A minibinder at the surface of a Roseibium album AAA domain-containing protein

The surface covered by the binder was a patchwork of helices and loops on an AAA domain-containing protein from Roseibium album, where aromatic and aliphatic side chains lay among serines and charged groups. The binder was a helical protein of 72 residues. All structures and outcomes described here were computed predictions, unsupported by any measurement of affinity.

Target sequence: MKLVFIHGAPATGKLTTARALLRAVPGRLFDNHVAIDVAQTVFDFGAPGFWELVHTVRCSVVEAAAKHDIPMLVTTYCYSASDRLQFEDLAAIMHKCHGEILPVHISCDRKEVLSRLGNSERAQRGKITTEQSLDEFNSIFVPAPAPRPNCLMLDSGVATADEMAATVVSRFGLCTSEKQSGR

Starting binder sequence: MERVERVLRALAQVYLDQGDLKGYAELSKFAEWLRRRYAAAGEEDKAAVLAKIEDDLSHNLKNSLDYRFSGQ

Co-folded model of the target and the binder:
Amino acid sequence: MKLVFIHGAPATGKLTTARALLRAVPGRLFDNHVAIDVAQTVFDFGAPGFWELVHTVRCSVVEAAAKHDIPMLVTTYCYSASDRLQFEDLAAIMHKCHGEILPVHISCDRKEVLSRLGNSERAQRGKITTEQSLDEFNSIFVPAPAPRPNCLMLDSGVATADEMAATVVSRFGLCTSEKQSGR
Amino acid sequence: MERVERVLRALAQVYLDQGDLKGYAELSKFAEWLRRRYAAAGEEDKAAVLAKIEDDLSHNLKNSLDYRFSGQ
Repeated sequence: MKLVFIHGAPATGKLTTARALLRAVPGRLFDNHVAIDVAQTVFDFGAPGFWELVHTVRCSVVEAAAKHDIPMLVTTYCYSASDRLQFEDLAAIMHKCHGEILPVHISCDRKEVLSRLGNSERAQRGKITTEQSLDEFNSIFVPAPAPRPNCLMLDSGVATADEMAATVVSRFGLCTSEKQSGR
Repeated sequence: MERVERVLRALAQVYLDQGDLKGYAELSKFAEWLRRRYAAAGEEDKAAVLAKIEDDLSHNLKNSLDYRFSGQ
């Protein structure tokens, strides 16, 4: 199995890029919210034990998919350096199952983040709509690329989701639904 | 230590629900300061509780915002 690990800060276009990739390459989607939704059946959001269950669900889904011949799983992850051990657990599962982890880090510049925050219907209900609020967010959360030399670095401020998906396909040699091995 | 944990988590949740990132950041920094104080005093079990609170507050904030910006 190939695990495409699309990661980055909120509002960088992770899910949009994951969906664009899956239009081009056969696979399954396991976005950031699915494991969170499972954990919310037992815990209030962020209660003690919540993030441990989220991580357990992520590992279980990835292992089951890898063991049962799912050719590609695309996941989205709100990753920071504090998640390094969680990333290494996923990478170890992929290694054990003779698969690959394909890390894709998506970032965008500060002006684009502020624009997306100001235009989102959900952000209009929240209060992160100013440069000051973004600075306060960044004082707590520092996005980082996954610690792998094959990590693909994308900028959603200068590329569309379709362009980023095409780069993922090219960089990792993914087989599109139109592409047939002639031999 | 249970009462301190309950109060910190409750206040953090109030700030998160209100979208008060300044208050949330100040609570996170306070938890860090208190952890360092307990560690310096050799209170390792109390420092570990606060380290877990700091980690949970970080996960709560970033994933709450990611939930709000689904599809972006």

Each mutant was made from the running best, initially the starting design, and compared with it. All mutations were in the binder.

The first mutant combined Arg9 to Phe with Asn60 to Trp, and its predicted affinity was lower. Arg9 had rested against target Pro48, whereas Phe9 only grazed Gly46. In helix 3, Trp60 lay against target Phe45 and Gly46 but lacked the hydrogen bond from Asn60 to target Trp51. Binder Tyr67 also lost its contacts with target Ile36 and Asp37. Any of these losses could have contributed.

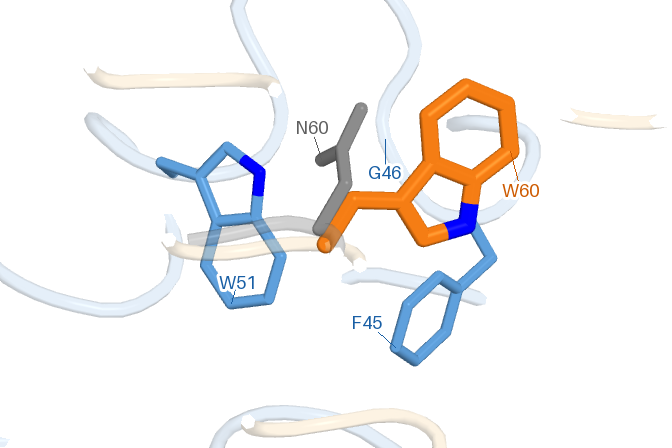
Asn60 to Trp beside target Phe45, Gly46 and Trp51, with the old side chain gray, the new one orange and target residues blue. Only one of the repeated predictions is pictured each time, with dashes for its possible hydrogen bonds; the text follows the consensus of the predictions, so the two can differ.

Lys22 to Arg, His59 to Asn and Phe69 to Tyr together gave a far lower predicted affinity. On the target, Lys22 had touched Glu136, His59 had met Trp51 and Asp83, and Phe69 had nestled against Ala11, Leu117 and Ser120. The mutant could not be placed reliably, leaving no new contacts to interpret.

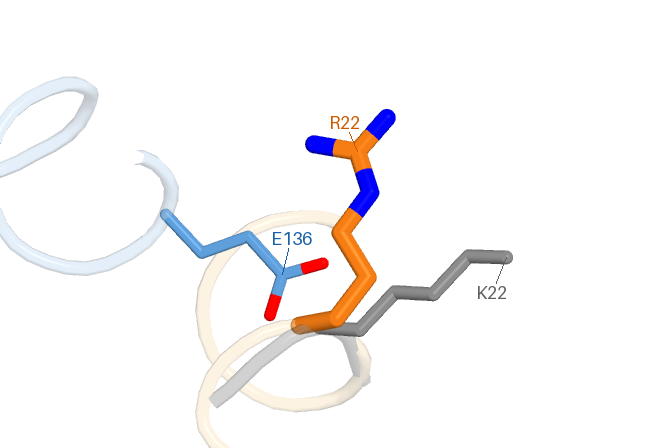
Lys22 to Arg near target Glu136, overlaid on the earlier pose.

With Lys62 to Arg, Leu65 to Asn and Gln72 to Ser, predicted affinity was much lower, and no dependable complex emerged. Lys62 had formed a salt bridge with target Asp83 and hydrogen bonds to Ser80 and the Cys78 backbone, while Leu65 had covered target Pro10, Ile128 and Phe137. Gln72 had scarcely reached the target. A bulkier cation in the polar site, or an amide on the hydrophobic patch, was a plausible cause.

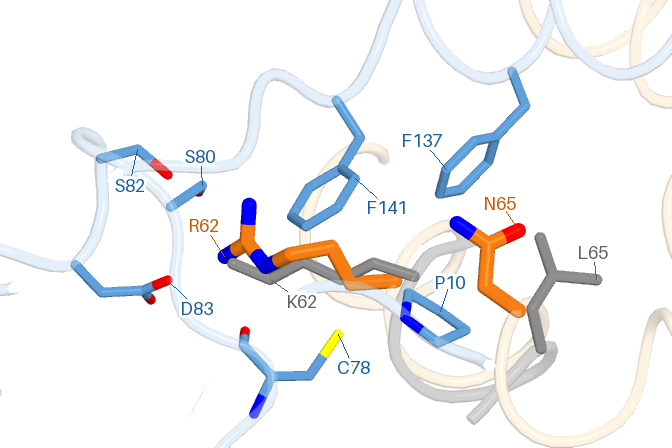
Lys62 to Arg and Leu65 to Asn on the earlier pose, near target Pro10, Cys78, Asp83 and Phe137.

Ser58 to Glu with Leu65 to Tyr, both in helix 3, raised predicted affinity and became the running best. Ser58 had merely brushed target Ile140, but Glu58 lay along Ile140 and Phe141 and hydrogen-bonded to Ser80 and Ser82. Tyr65 kept the leucine's hydrophobic partners and added a hydrogen bond to the backbone of target Gly126. Both residues offered a nonpolar body with a polar tip, and either could have supplied the gain.

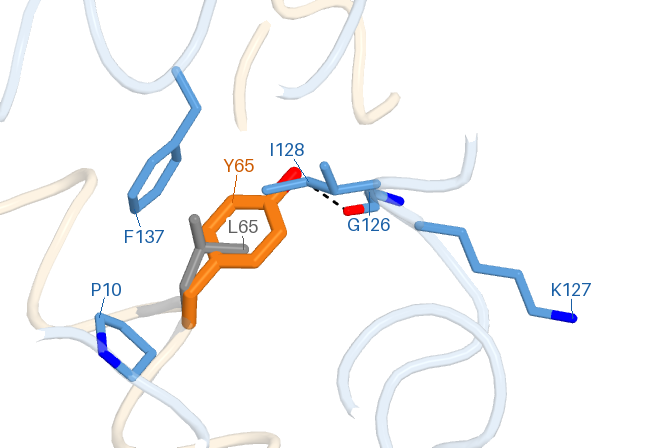
Leu65 to Tyr among target Pro10, Gly126, Ile128 and Phe137.

Pairing Arg9 to Trp with Phe69 to Leu lowered predicted affinity sharply. Arg9 had contacted target Pro48, and Phe69, in the terminal loop, had contacted target Leu117, Ser120 and Ala123. Without a trustworthy model of the complex, the cause remained unclear.

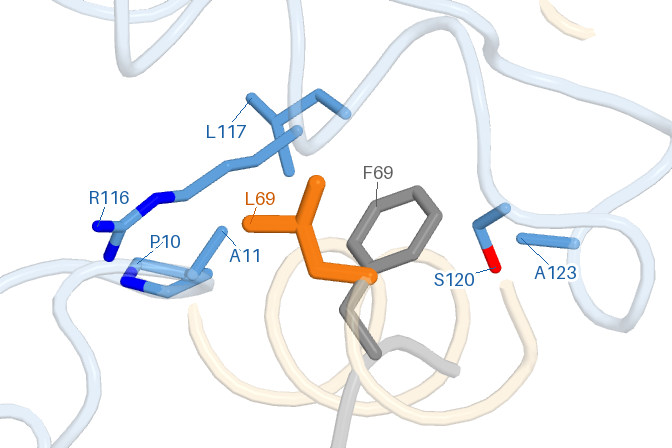
Phe69 to Leu on the earlier pose, near target Leu117, Ser120 and Ala123.

Lys22 to Arg alone left predicted affinity essentially unchanged and was not kept. This helix 2 residue stayed against target Glu136 and gained a salt bridge to it, while binder Tyr65 lost its hydrogen bond to target Gly126. The effects may have cancelled, or the bridge may have been worth little, as is common near solvent.

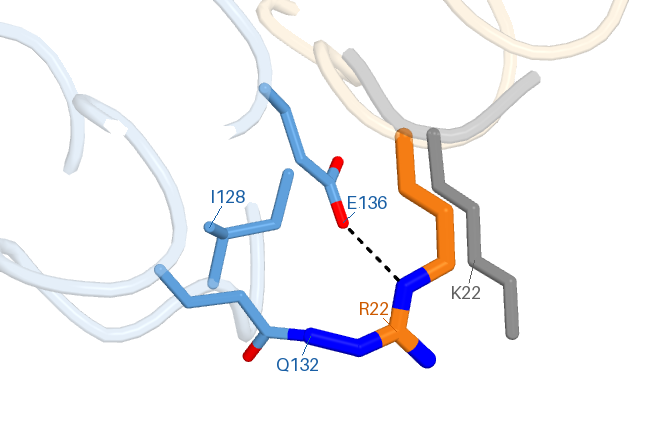
Lys22 to Arg beside target Ile128, Gln132 and Glu136.

For Glu58 to Leu, predicted affinity was lower. Leucine still lay against target Ile140 and Phe141 but could not hydrogen-bond to Ser80 and Ser82. Elsewhere, binder Tyr24 and Tyr67 lost packing against target Ile140 and Asp37, respectively. Hydrophobic contact alone seemed a poor substitute for a carboxylate that engaged both serines.

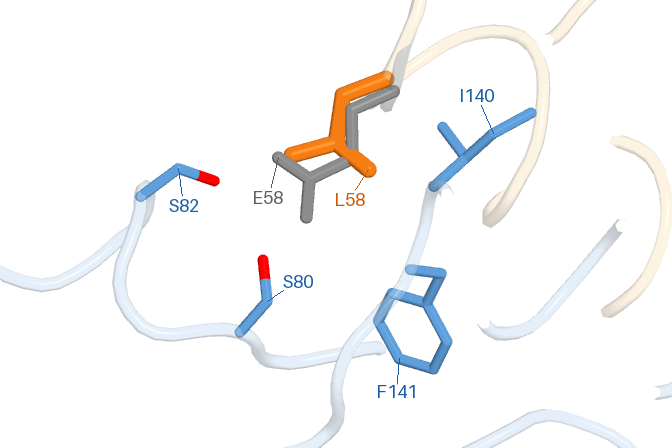
Glu58 to Leu beside target Ser80, Ser82, Ile140 and Phe141.

A mutant carrying His59 to Asn, Asn60 to Ser and Ser70 to Asp had higher predicted affinity, and all three mutations were carried forward. Asn59 remained against target Trp51 but gave up the histidine's hydrogen bond to Asp83. Ser60 preserved the hydrogen bond to target Trp51 while leaving Gly46. In the terminal loop, Asp70 replaced a marginal contact with a salt bridge to target Lys14. That charge pair was an attractive explanation, although it was not tested alone.

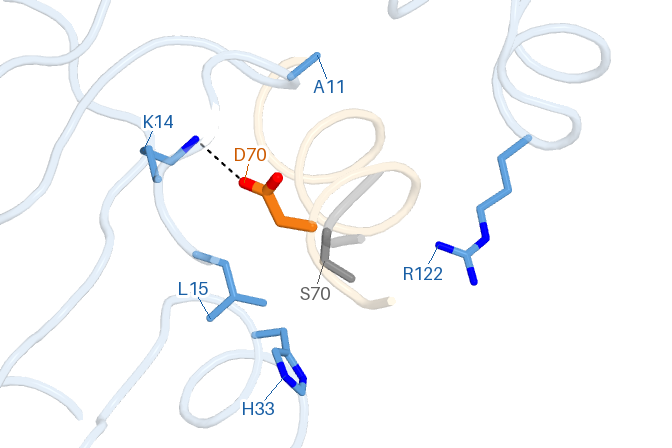
Ser70 to Asp near target Lys14, Leu15 and His33.

Two loop mutations, Tyr67 to Asn and Phe69 to Leu, brought a far lower predicted affinity. Tyr67 had lain against target His33 and Ile36 and hydrogen-bonded to Asp37, while Phe69 had covered target Ala11, Leu117, Ser120 and Ala123. The mutant's placement was uncertain, but removing two aromatic rings may have left the loop poorly anchored.

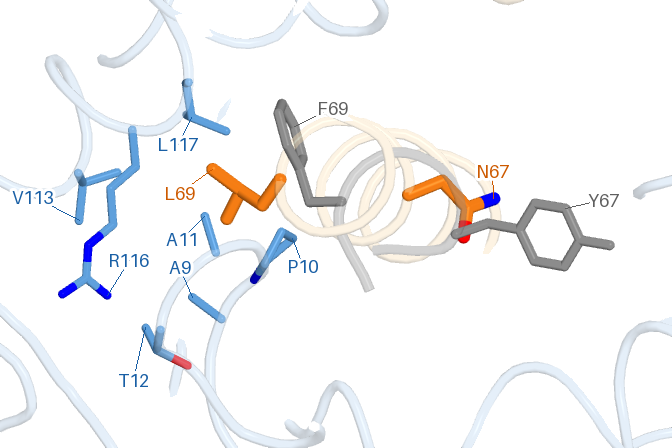
Phe69 to Leu and Tyr67 to Asn on the earlier pose, with target Pro10, Ala11 and Leu117.

Changing Glu58 to Asp made predicted affinity much lower, with no reliable binding mode. Aspartate kept the charge but was one methylene shorter, and may have been unable to reach target Ser80 and Ser82. Since leucine had lost those bonds at less cost, an unsatisfied charge near target Ile140 and Phe141, or aspartate's weak helix propensity, perhaps added to the penalty.

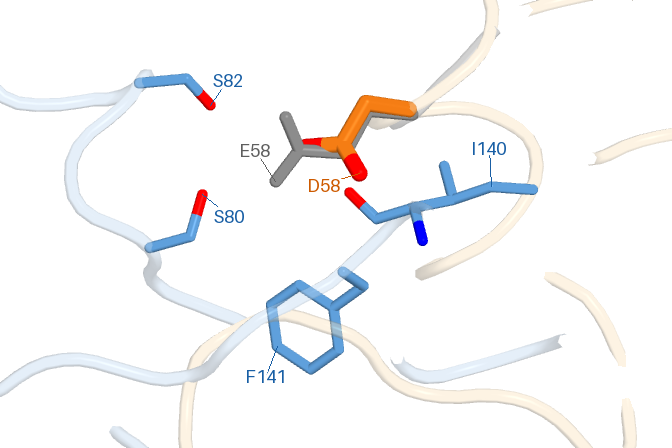
Glu58 to Asp overlaid on the earlier pose, near target Ser80, Ser82, Ile140 and Phe141.

The charge reversal Glu58 to Lys lowered predicted affinity, though less severely. Lysine retained contact with target Ile140 but lost Phe141 and both serine hydrogen bonds. Its long chain apparently fitted, while its amine did not take over the carboxylate's role.

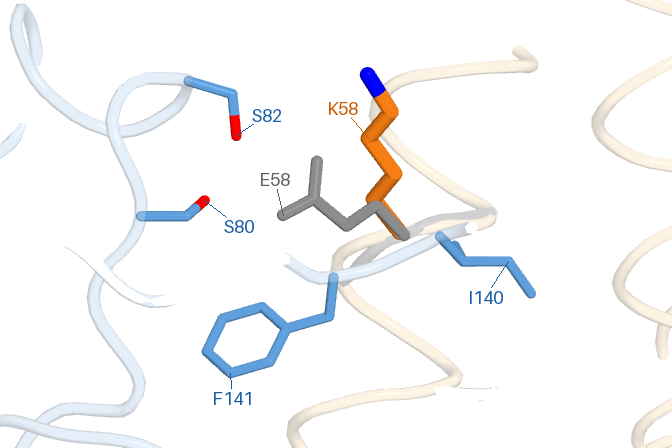
Glu58 to Lys beside target Ser80, Ser82, Ile140 and Phe141.

When Leu21 to Ile was combined with Lys52 to Trp, predicted affinity was far lower. Leu21, in helix 2, had rested on target Ile128 and Ser133, and Lys52, in helix 3, had formed a salt bridge with target Glu52. Tryptophan could not supply that charge, and branched isoleucine may have fitted differently, but the model was too uncertain to distinguish these possibilities.

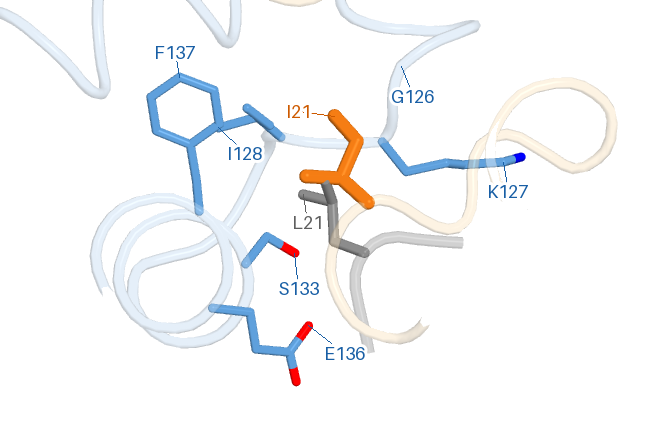
Leu21 to Ile on the earlier pose, near target Ile128, Ser133 and Phe137.

Leu21 to Ala with Lys62 to Leu produced a much lower predicted affinity and no credible complex. Alanine offered less surface to target Ile128 and Ser133, and leucine could make none of the lysine's polar bonds to target Cys78, Ser80 and Asp83. Either loss might have been decisive.

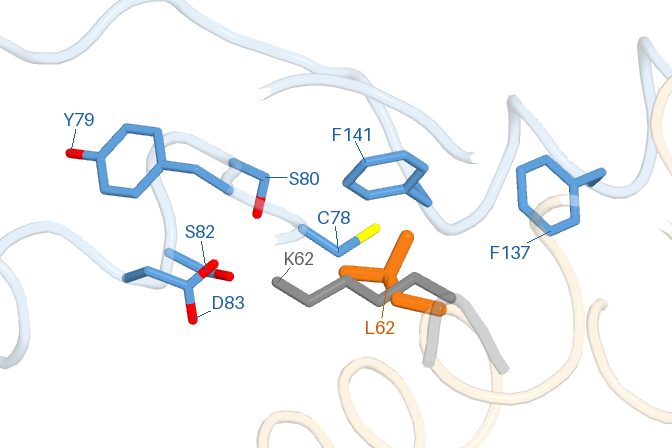
Lys62 to Leu on the earlier pose, among target Cys78, Ser80, Asp83 and Phe141.

After Ser60 to Gln, predicted affinity was lower. The longer side chain reached target Phe45 but lost the hydrogen bond to Trp51. Tryptophan at this position had made a similar exchange, suggesting that the bond was worth more than contact with Phe45.

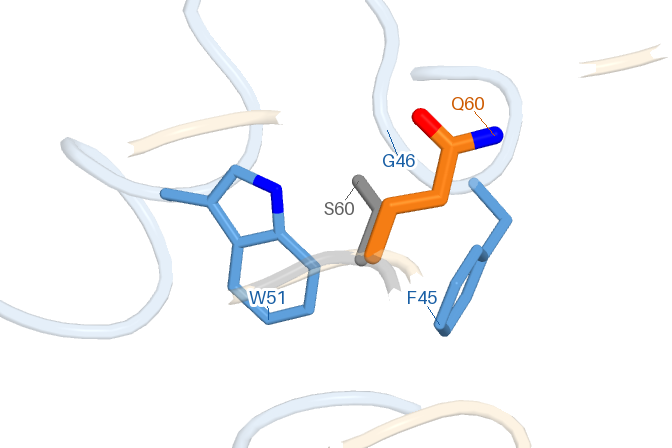
Ser60 to Gln beside target Phe45, Gly46 and Trp51.

Arg9 to Tyr, in helix 1, gave higher predicted affinity and became the running best. Where arginine had touched only target Pro48, tyrosine covered Ala47 as well, and aromatic rings often pack well against proline. Binder Arg68 also gained salt bridges to target Asp31 and Asp37 and contact with His33, while binder Tyr67 left target His33 and Ile36 and binder Lys22 drew away from target Glu136. The gain may therefore have been partly indirect. Phenylalanine and tryptophan had been tried here only alongside other mutations, so a general preference for rings was not established.

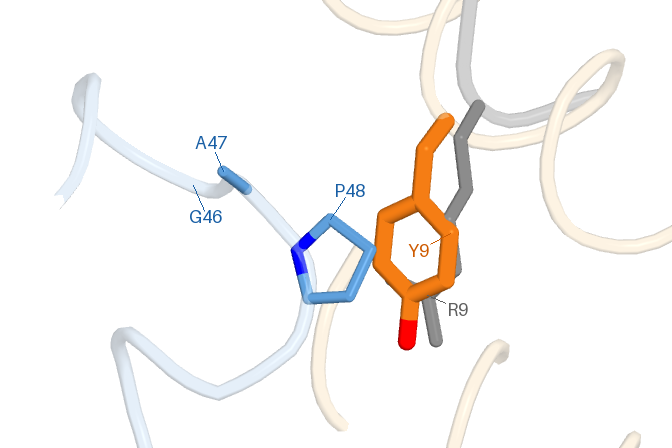
Arg9 to Tyr beside target Gly46, Ala47 and Pro48.

With Lys22 to Tyr, predicted affinity was far lower, and the binder could not be positioned with confidence. Lys22 had by then only skimmed target Glu136, so its contacts did not explain so large a change.

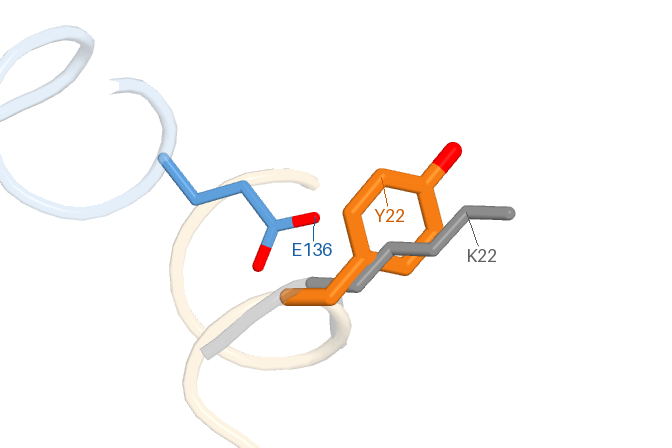
Lys22 to Tyr near target Glu136, overlaid on the earlier pose.

The best design overall carried Arg9 to Tyr, Ser58 to Glu, His59 to Asn, Asn60 to Ser, Leu65 to Tyr and Ser70 to Asp. Its predicted affinity was far higher than that of the starting design, and its interface was modelled with confidence. The salt bridge from Asp70 was no longer evident, although binder Asp66 still paired with target Lys14.

Final binder sequence: MERVERVLYALAQVYLDQGDLKGYAELSKFAEWLRRRYAAAGEEDKAAVLAKIEDDLENSLKNSYDYRFDGQ

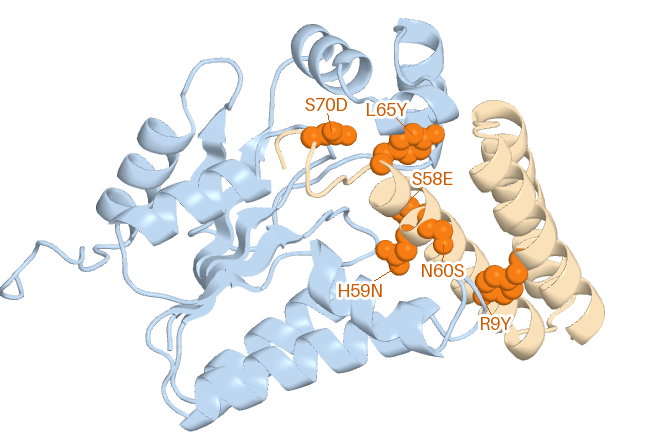
The final complex, with the target pale blue, the binder pale orange and side chains that differ from the start as orange spheres.

Taken together, the predictions favored an interface carried by helix 3 and the following loop. The clearest preferences were glutamate at position 58, long enough to reach target Ser80 and Ser82, and a small hydrogen-bonding residue at 60 facing target Trp51, supported from helix 1 by tyrosine at 9 over target Ala47 and Pro48. Combined mutations pointed less firmly to lysine at 62 and 52 opposite target Asp83 and Glu52, to tyrosine at 65 and leucine at 21 around target Ile128, and to acidic loop residues near target Lys14. The predictions disfavored shortening, neutralizing or reversing the charged side chain at 58, placing a long residue at 60 or tyrosine at 22, and removing both aromatic rings from positions 67 and 69.